# Substitutions in a minibinder against a Lentisphaera thioredoxin-like protein

The target is a thioredoxin-like fold domain-containing protein from Lentisphaera, possibly a single domain of it. Its site combines helical surface with loops bearing aspartates and aromatic residues.

Target sequence: MFPDGVTYADGDEVDLRVLQDKTLALYFTSSNNPQSPEFESLLRDMAIKYDYRLSVVVVNSGPDYEEFAEYMDKYGSDFFIVSDKRSKTLTSKYKIVKTPTLIIYGMNGELIEEDGVESLVNNYPRIVPDWE

Starting binder, 92 residues: MDFEDLAREFLELAREFEEALREVEESGDEEEAKRLRRLIKRVRKVRRRLREEYYDYTDEEKEKYAEVLERFKRSVDVDYEEQLEVIDALVD

A model of the two together, with the target as the first chain:
């Protein structure tokens, strides 16, 4: 999924072990869309509390990667990000038509959840064990 | 630095952050706002080290790490990332 790896939100390189054997929460977002404070708060809480078993990787699906990167540098310290080139590839591959979109992969790479935003808002934290 | 030292530093920084946040909210003290910004950077750095070294920890340390994360979130009840806008406004 990430042939060139991921980075921390500030652009620093990631030790790839940080991603191994963990649930992957793939979060598509855009700097052009206001994000729900409730959703982001729950997502950040999850990213902190469960960082030993779950990783949140954020993908820019909007037109302005530089705006996205500046936002993530300031507010995205609990998340990982991908390059502009990888963001465009993933956005196209998953046919993302609205943001936020949250997709959950299990630690073995199987797709678990396609409606992660709704599941998170309605069922967090009880949903997290189901995303194994 | 070993797990016990990093975990202790992480939780101590969380407590210092909460104390500084109360001072900023009560008085708007510019020096405490600058301290908050430094604390956030330090928290990020220590957490990053814990995350990268996690796989090298013993099973007992890994179990404790999960508890440390829970204690951190209980200690920092507010979303500290959202406090950056408040801090930036005070430091201007």
């Amino acid at each position: 999924m990430f042939p060139d790896g991921v980075t921390y939100a500030d652009g620093d390189e990631v030790d790839l072990r940080v991603l191994q054997d963990k649930t992957l929460a793939l979060y598509f977002t855009s700097s052009n869309n206001p994000q729900s404070p409730e959703f982001e708060s729950l997502l950040r809480d999850m990213a902190i509390k469960y960082d030993y078993r779950l990783s949140v990787v954020v993908v820019n699906s909007g037109p302005d990667y530089e705006e996205f990167a500046e936002y993530m540098d300031k507010y995205g310290s609990d998340f990982f990000i991908v390059s502009d080139k990888r963001s465009k590839t993933l956005t196209s591959k998953y046919k993302i038509v609205k943001t936020p979109t949250l997709i959950i992969y299990g630690m073995n790479g199987e797709l678990i959840e396609e409606d992660g935003v709704e599941s998170l808002v309605n069922n967090y934290p009880r949903i997290v064990p189901d995303w194994e | 630095m070993d797990f016990e030292d990093l975990a202790r530093e992480f939780l101590e920084l969380a407590r210092e952050f909460e104390e500084a946040l109360r001072e900023v909210e009560e008085s708007g003290d510019e020096e405490e706002a600058k301290r908050l910004r430094r604390l956030i950077k330090r928290v990020r750095k220590v957490r990053r080290r814990l995350r990268e070294e996690y796989y090298d920890y013993t099973d007992e340390e890994k179990e404790k790490y999960a508890e440390v994360l829970e204690r951190f979130k209980r200690s920092v009840d507010v979303d500290y990332e959202e406090q950056l806008e408040v801090i930036d406004a005070l430091v201007d």

All structures and binding changes here come from computational prediction, not measurement. Each step modifies the reference, the best design so far, and is compared with it. Substitutions always name binder residues.

## 1. R48->I/E52->F/K73->R

Binder R48 forms salt bridges with target D10 and D12, E52 hydrogen-bonds to target Y8, and K73 pairs with target D45. Introduced together, the substitutions are a large predicted setback for binding. No reliable complex emerges, plausibly because isoleucine and phenylalanine cannot sustain those polar contacts.

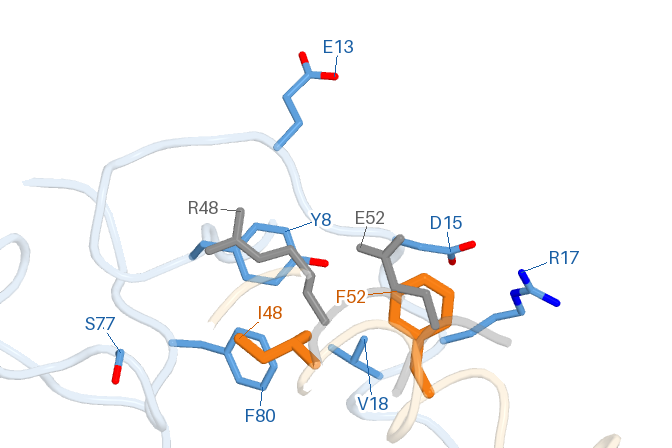
R48->I and E52->F near target Y8, R17 and V18, with old side chains gray, new ones orange and target residues blue. In every panel, a dashed line is a polar contact in that particular model; the description keeps to bonds found in a majority of the models.

## 2. R51->K/E70->D

Binder R51 pairs with target D51 and rests against target F80, while E70 grazes target K49. After substitution, the binder is predicted to bind more loosely. D70 gains a salt bridge to target K49, but K51 loses the charge pair and the F80 contact. Lysine may fit less well than arginine's flat guanidinium group.

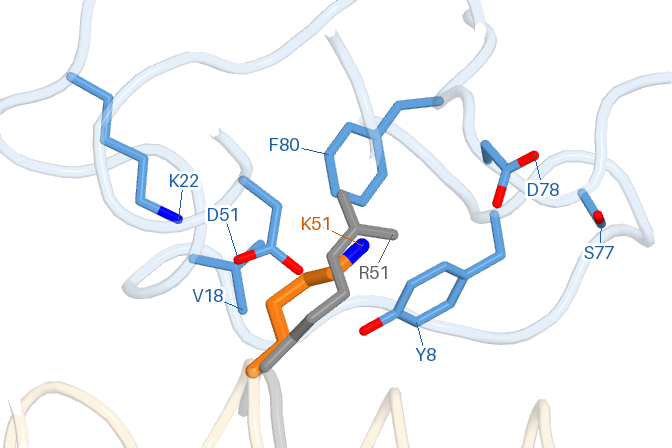
R51->K near target V18, D51 and F80.

## 3. R47->D/R48->W/K73->Q

Binder R47 pairs with target D51 and D78, R48 with target D10 and D12, and K73 with target D45. We would expect this variant to bind much more weakly than the reference. Its placement is uncertain. Stripping positive charge from an acidic site, and adding an aspartate, is the likely cause.

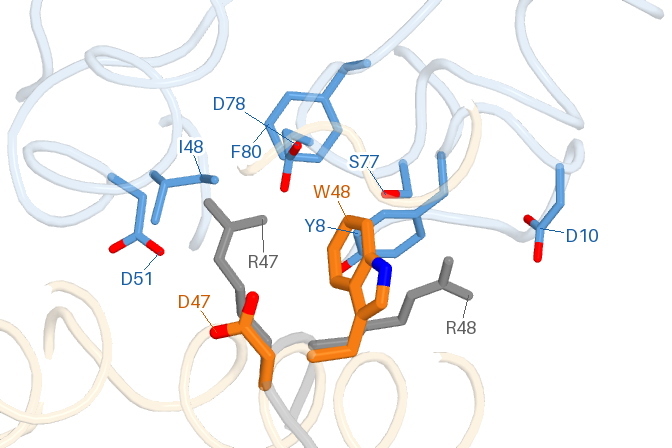
R47->D and R48->W, overlaid on the reference pose, near target D10, D51 and D78.

## 4. D56->F/Q83->P

Binder D56 forms a salt bridge with target R17, and Q83 has no lasting target contact. The variant's predicted affinity comes out ahead, making it the reference. F56 lies against target R17, as aromatic rings often do with arginine, and binder Y80 now packs against target D78. P83 makes no steady contact, though it might stiffen the start of helix 4. Either substitution could be responsible.

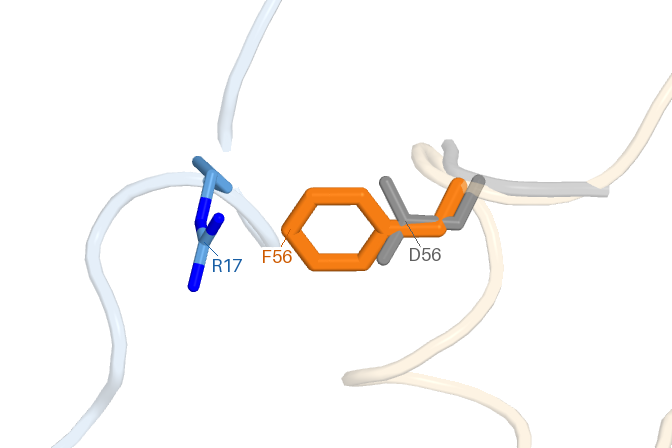
D56->F beside target R17.

## 5. E18->L/Y55->L

Binder E18 has no steady target contact, while Y55 lies against target R17 and Q20 and hydrogen-bonds to the Q20 backbone. This pair appears to leave predicted affinity far lower. The complex cannot be placed reliably, so contacts do not show which substitution is at fault.

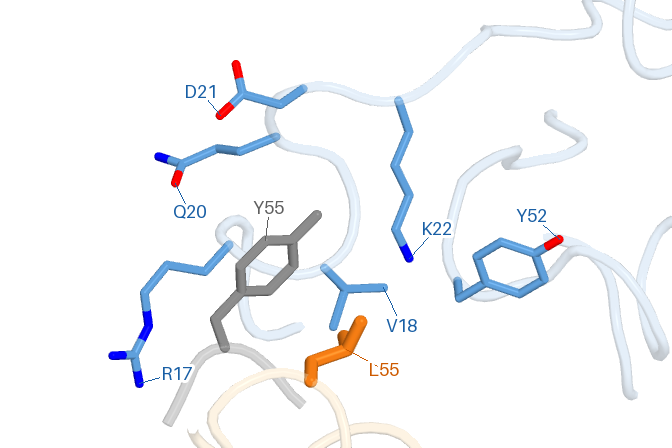
Y55->L near target R17 and Q20.

## 6. Y55->I/A66->L

Binder Y55 meets target R17 and Q20, and A66 sits against target Y52. For this pair, the model expects binding to fall. I55 retains only target R17. L66 still touches target Y52, but binder Y65 no longer does. The larger leucine may crowd that patch, or β-branched isoleucine may suit the helix poorly.

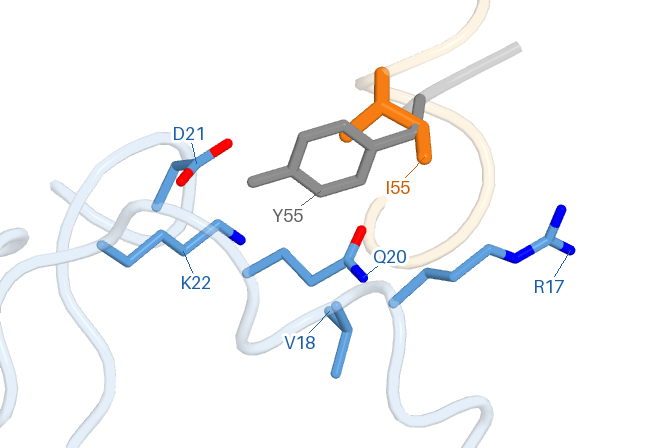
Y55->I near target R17 and Q20.

## 7. E31->R/Y55->L/E85->D

Binder E31 has no lasting target contact, Y55 meets target R17 and Q20, and E85 only brushes target Y75. Introduced together, the substitutions are a predicted improvement, and all enter the reference. D85 pairs with target K74 and hydrogen-bonds to target Y75, suggesting that a shorter acid fits well. L55 touches target R17, while R31 has no steady contact. Leucine at 55 is thus tolerated here, which casts suspicion on E18->L in step 5.

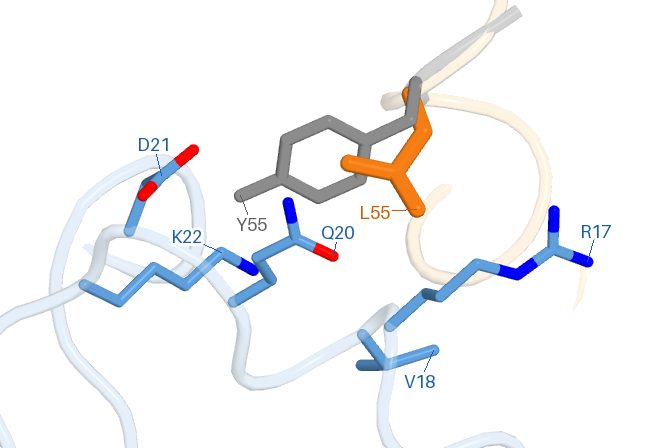
Y55->L near target R17, V18 and Q20.

## 8. E81->A/D85->E

Binder E81 hydrogen-bonds to the target's G76 backbone and S77, and D85 engages target K74 and Y75. After substitution, the binder is predicted to bind far more loosely. Both new residues merely rest against target Y75. The lost hydrogen bonds and salt bridge probably explain the decline.

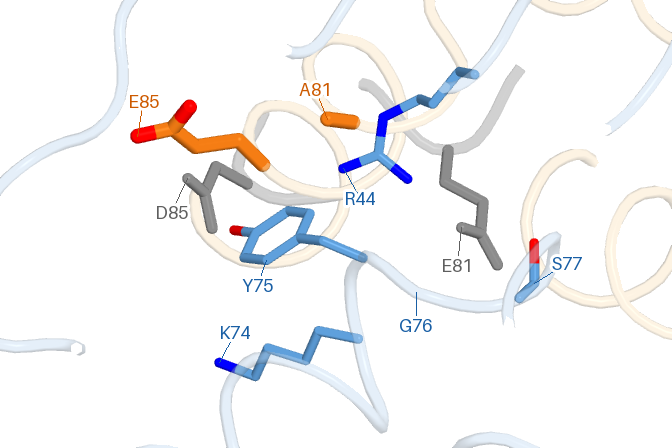
E81->A and D85->E near target K74, Y75, G76 and S77.

## 9. E81->D/D85->E

Binder E81 again starts out bonded to target G76 and S77, and D85 to target K74 and Y75. We would expect binding much weaker than the reference's. D81 pairs with target R44 and still bonds to S77, but loses the backbone hydrogen bonds. E85 bonds to target Y75 without pairing with K74. Charges are unchanged, so side-chain length seems to matter, although this step and step 8 share D85->E and neither isolates position 81.

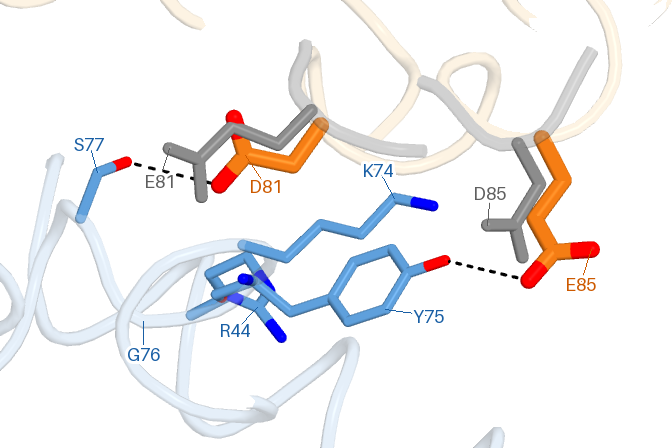
E81->D and D85->E near target R44, K74, Y75 and S77.

## 10. R47->M/R51->E/E70->V

Binder R47 pairs with target D51 and D78, R51 pairs with target D51, and E70 skims target K49. The variant's predicted affinity comes out far behind, with no dependable binding pose. Methionine cannot form salt bridges, and E51 would probably be repelled by the target's aspartates.

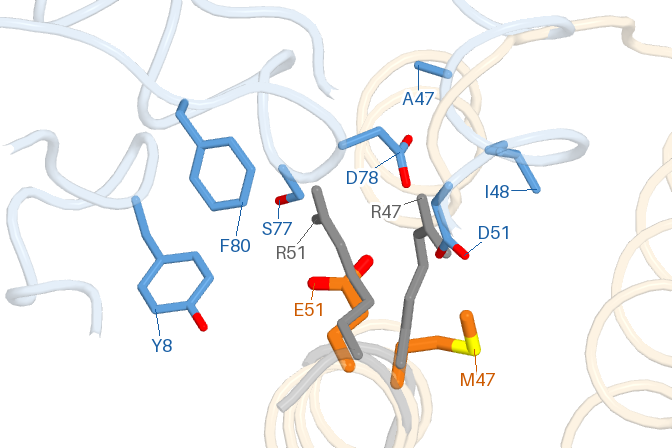
R47->M and R51->E, overlaid on the reference pose, near target D51, D78 and F80.

## 11. R51->D/L69->I

Binder R51 contacts target D51, F80 and the D78 backbone, while L69 nestles against target K49, D51 and Y52. These substitutions appear to leave predicted affinity much lower. The pose is unresolved. As in step 10, an acid at binder position 51 would face like charges, though isoleucine's different shape may also contribute.

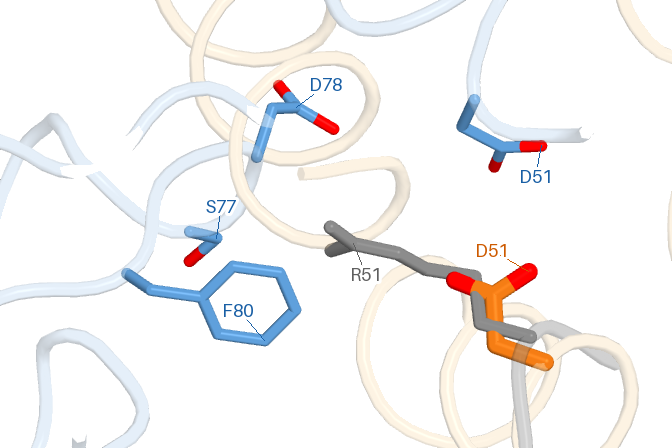
R51->D, overlaid on the reference pose, near target D51, D78 and F80.

## 12. V76->T/L84->Q

Binder V76 has no persistent target contact, and L84 leans on target K74. For this pair, the model expects binding to rise, and both are carried forward. Q84 keeps that packing and adds a hydrogen bond to the target K74 backbone, while T76 makes no steady contact. The new bond may explain the gain, which comes even though binder R51 loses its salt bridge.

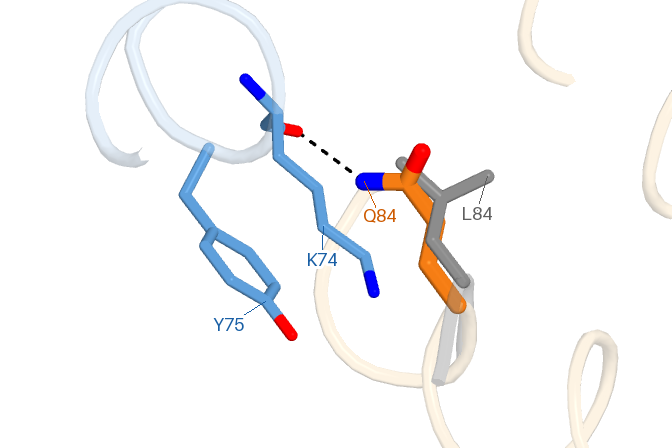
L84->Q beside target K74 and Y75.

## 13. D29->E/K73->L

Binder D29 makes no steady target contact, whereas K73 pairs with target D45 and lies along target I48 and K49. Introduced together, the substitutions are a major predicted setback. No trustworthy pose results. With D29->E a conservative change outside the interface, the lost lysine is the likelier cause.

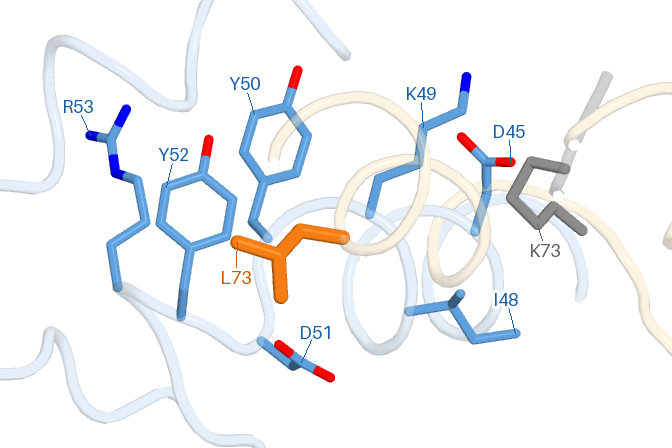
K73->L, overlaid on the reference pose, near target D45, I48 and K49.

## 14. F56->D/K73->L/E82->N

Binder F56 and E82 lightly touch target R17 and Y75 respectively, and K73 pairs with target D45. After substitution, the binder is expected to bind far more loosely. D56 restores the salt bridge to target R17, and N82 has no lasting contact. L73 keeps target I48 and K49 but loses D45, suggesting that this position needs charge as well as packing.

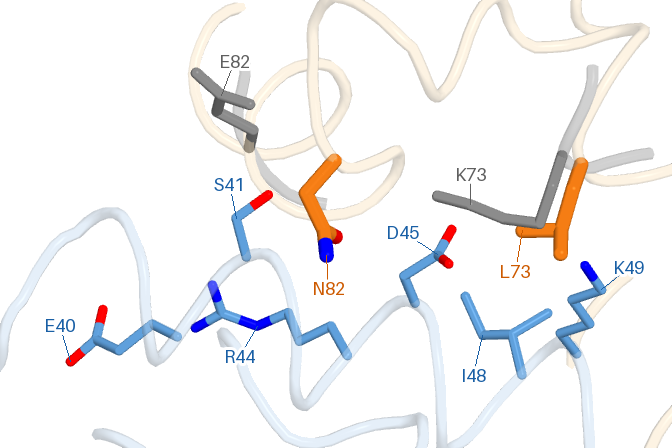
K73->L and E82->N, with target D45, I48 and K49.

## 15. R48->Q/L69->D

Binder R48 lies against target Y8 and pairs with D10 and D12, while L69 contacts target K49 and Y52. We would expect binding much weaker than the reference's. The binder finds no well-defined position. Glutamine lacks the charge to pair with aspartates, and D69 probably suits a leucine's packing site poorly.

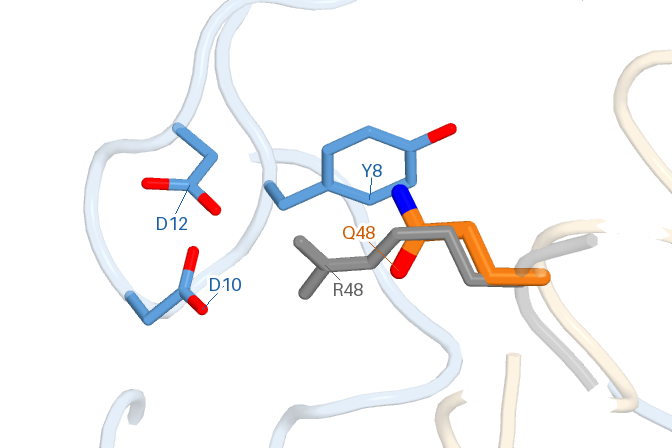
R48->Q, overlaid on the reference pose, near target Y8, D10 and D12.

## 16. F72->R/E81->L

Binder F72 grazes target I48, and E81 hydrogen-bonds to target G76 and S77. The variant's predicted affinity comes out far behind, and its pose is uncertain. Leucine's side chain cannot make those bonds, and arginine at 72 might disturb the binder's own packing.

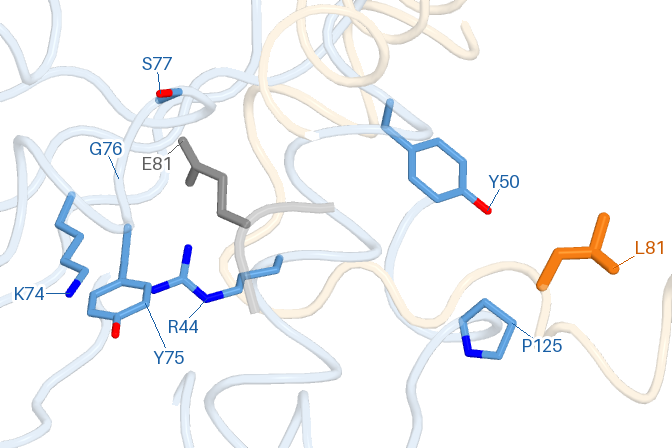
E81->L, overlaid on the reference pose, near target Y75, G76 and S77.

## 17. F56->N/F72->I

Binder F56 and F72 make only glancing contact with target R17 and I48 respectively. This pair appears to leave predicted affinity much lower, with no reliable complex. Such light contacts do not explain so large a loss.

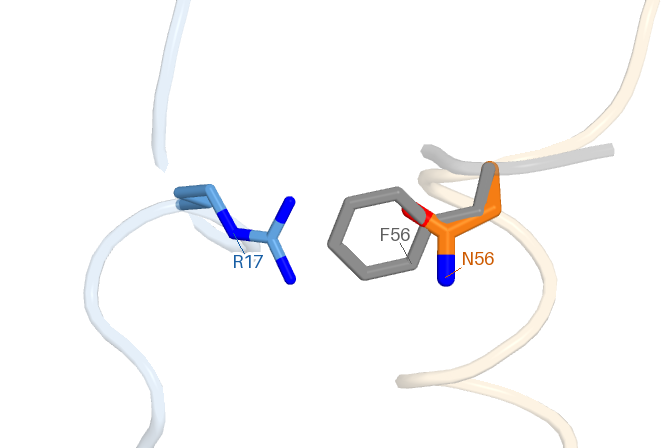
F56->N beside target R17.

## The best design

The step 12 variant is the best overall, with a confidently modelled interface and far stronger predicted binding than the start. It carries E31->R/Y55->L/D56->F/V76->T/Q83->P/L84->Q/E85->D.

Final sequence: MDFEDLAREFLELAREFEEALREVEESGDEREAKRLRRLIKRVRKVRRRLREEYLFYTDEEKEKYAEVLERFKRSTDVDYEEPQDVIDALVD

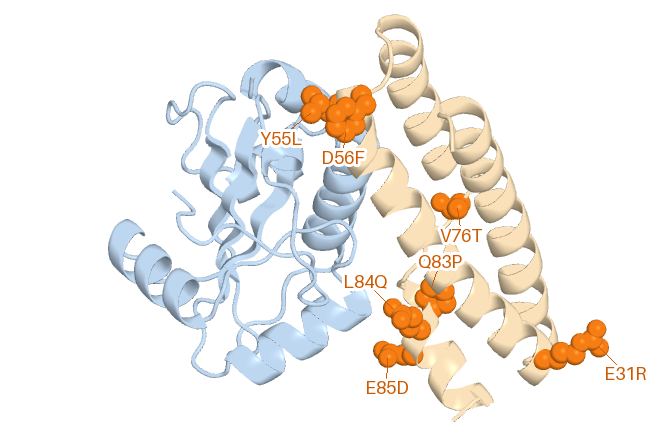
The final complex, with the target pale blue, the binder pale orange and side chains that differ from the start as orange spheres.

## What the target wants from a binder

Because every step combines substitutions, preferences at single positions are inferred. The predictions favor positive charge facing the target's aspartates: binder R47 at target D51 and D78, R48 at target D10 and D12, and K73 at target D45. They also favor binder R51 against target D51 and F80.

Along target K74 to S77, they favor polar side chains of suitable length: binder E81 for the loop backbone, Q84 for the K74 backbone and D85 for K74 and Y75, supported by binder R44 and D88. Binder Y54, Y65, A66 and L69 pack around target Y52, E52 bonds to target Y8, and leucine suffices at binder 55 beside target R17.

The predictions disfavor neutralizing or reversing the basic residues, shortening E81 or making it nonpolar, lengthening D85, and replacing L69. Variants replacing binder F56 or F72 also fare poorly, so a light contact does not mark a position as safe to change.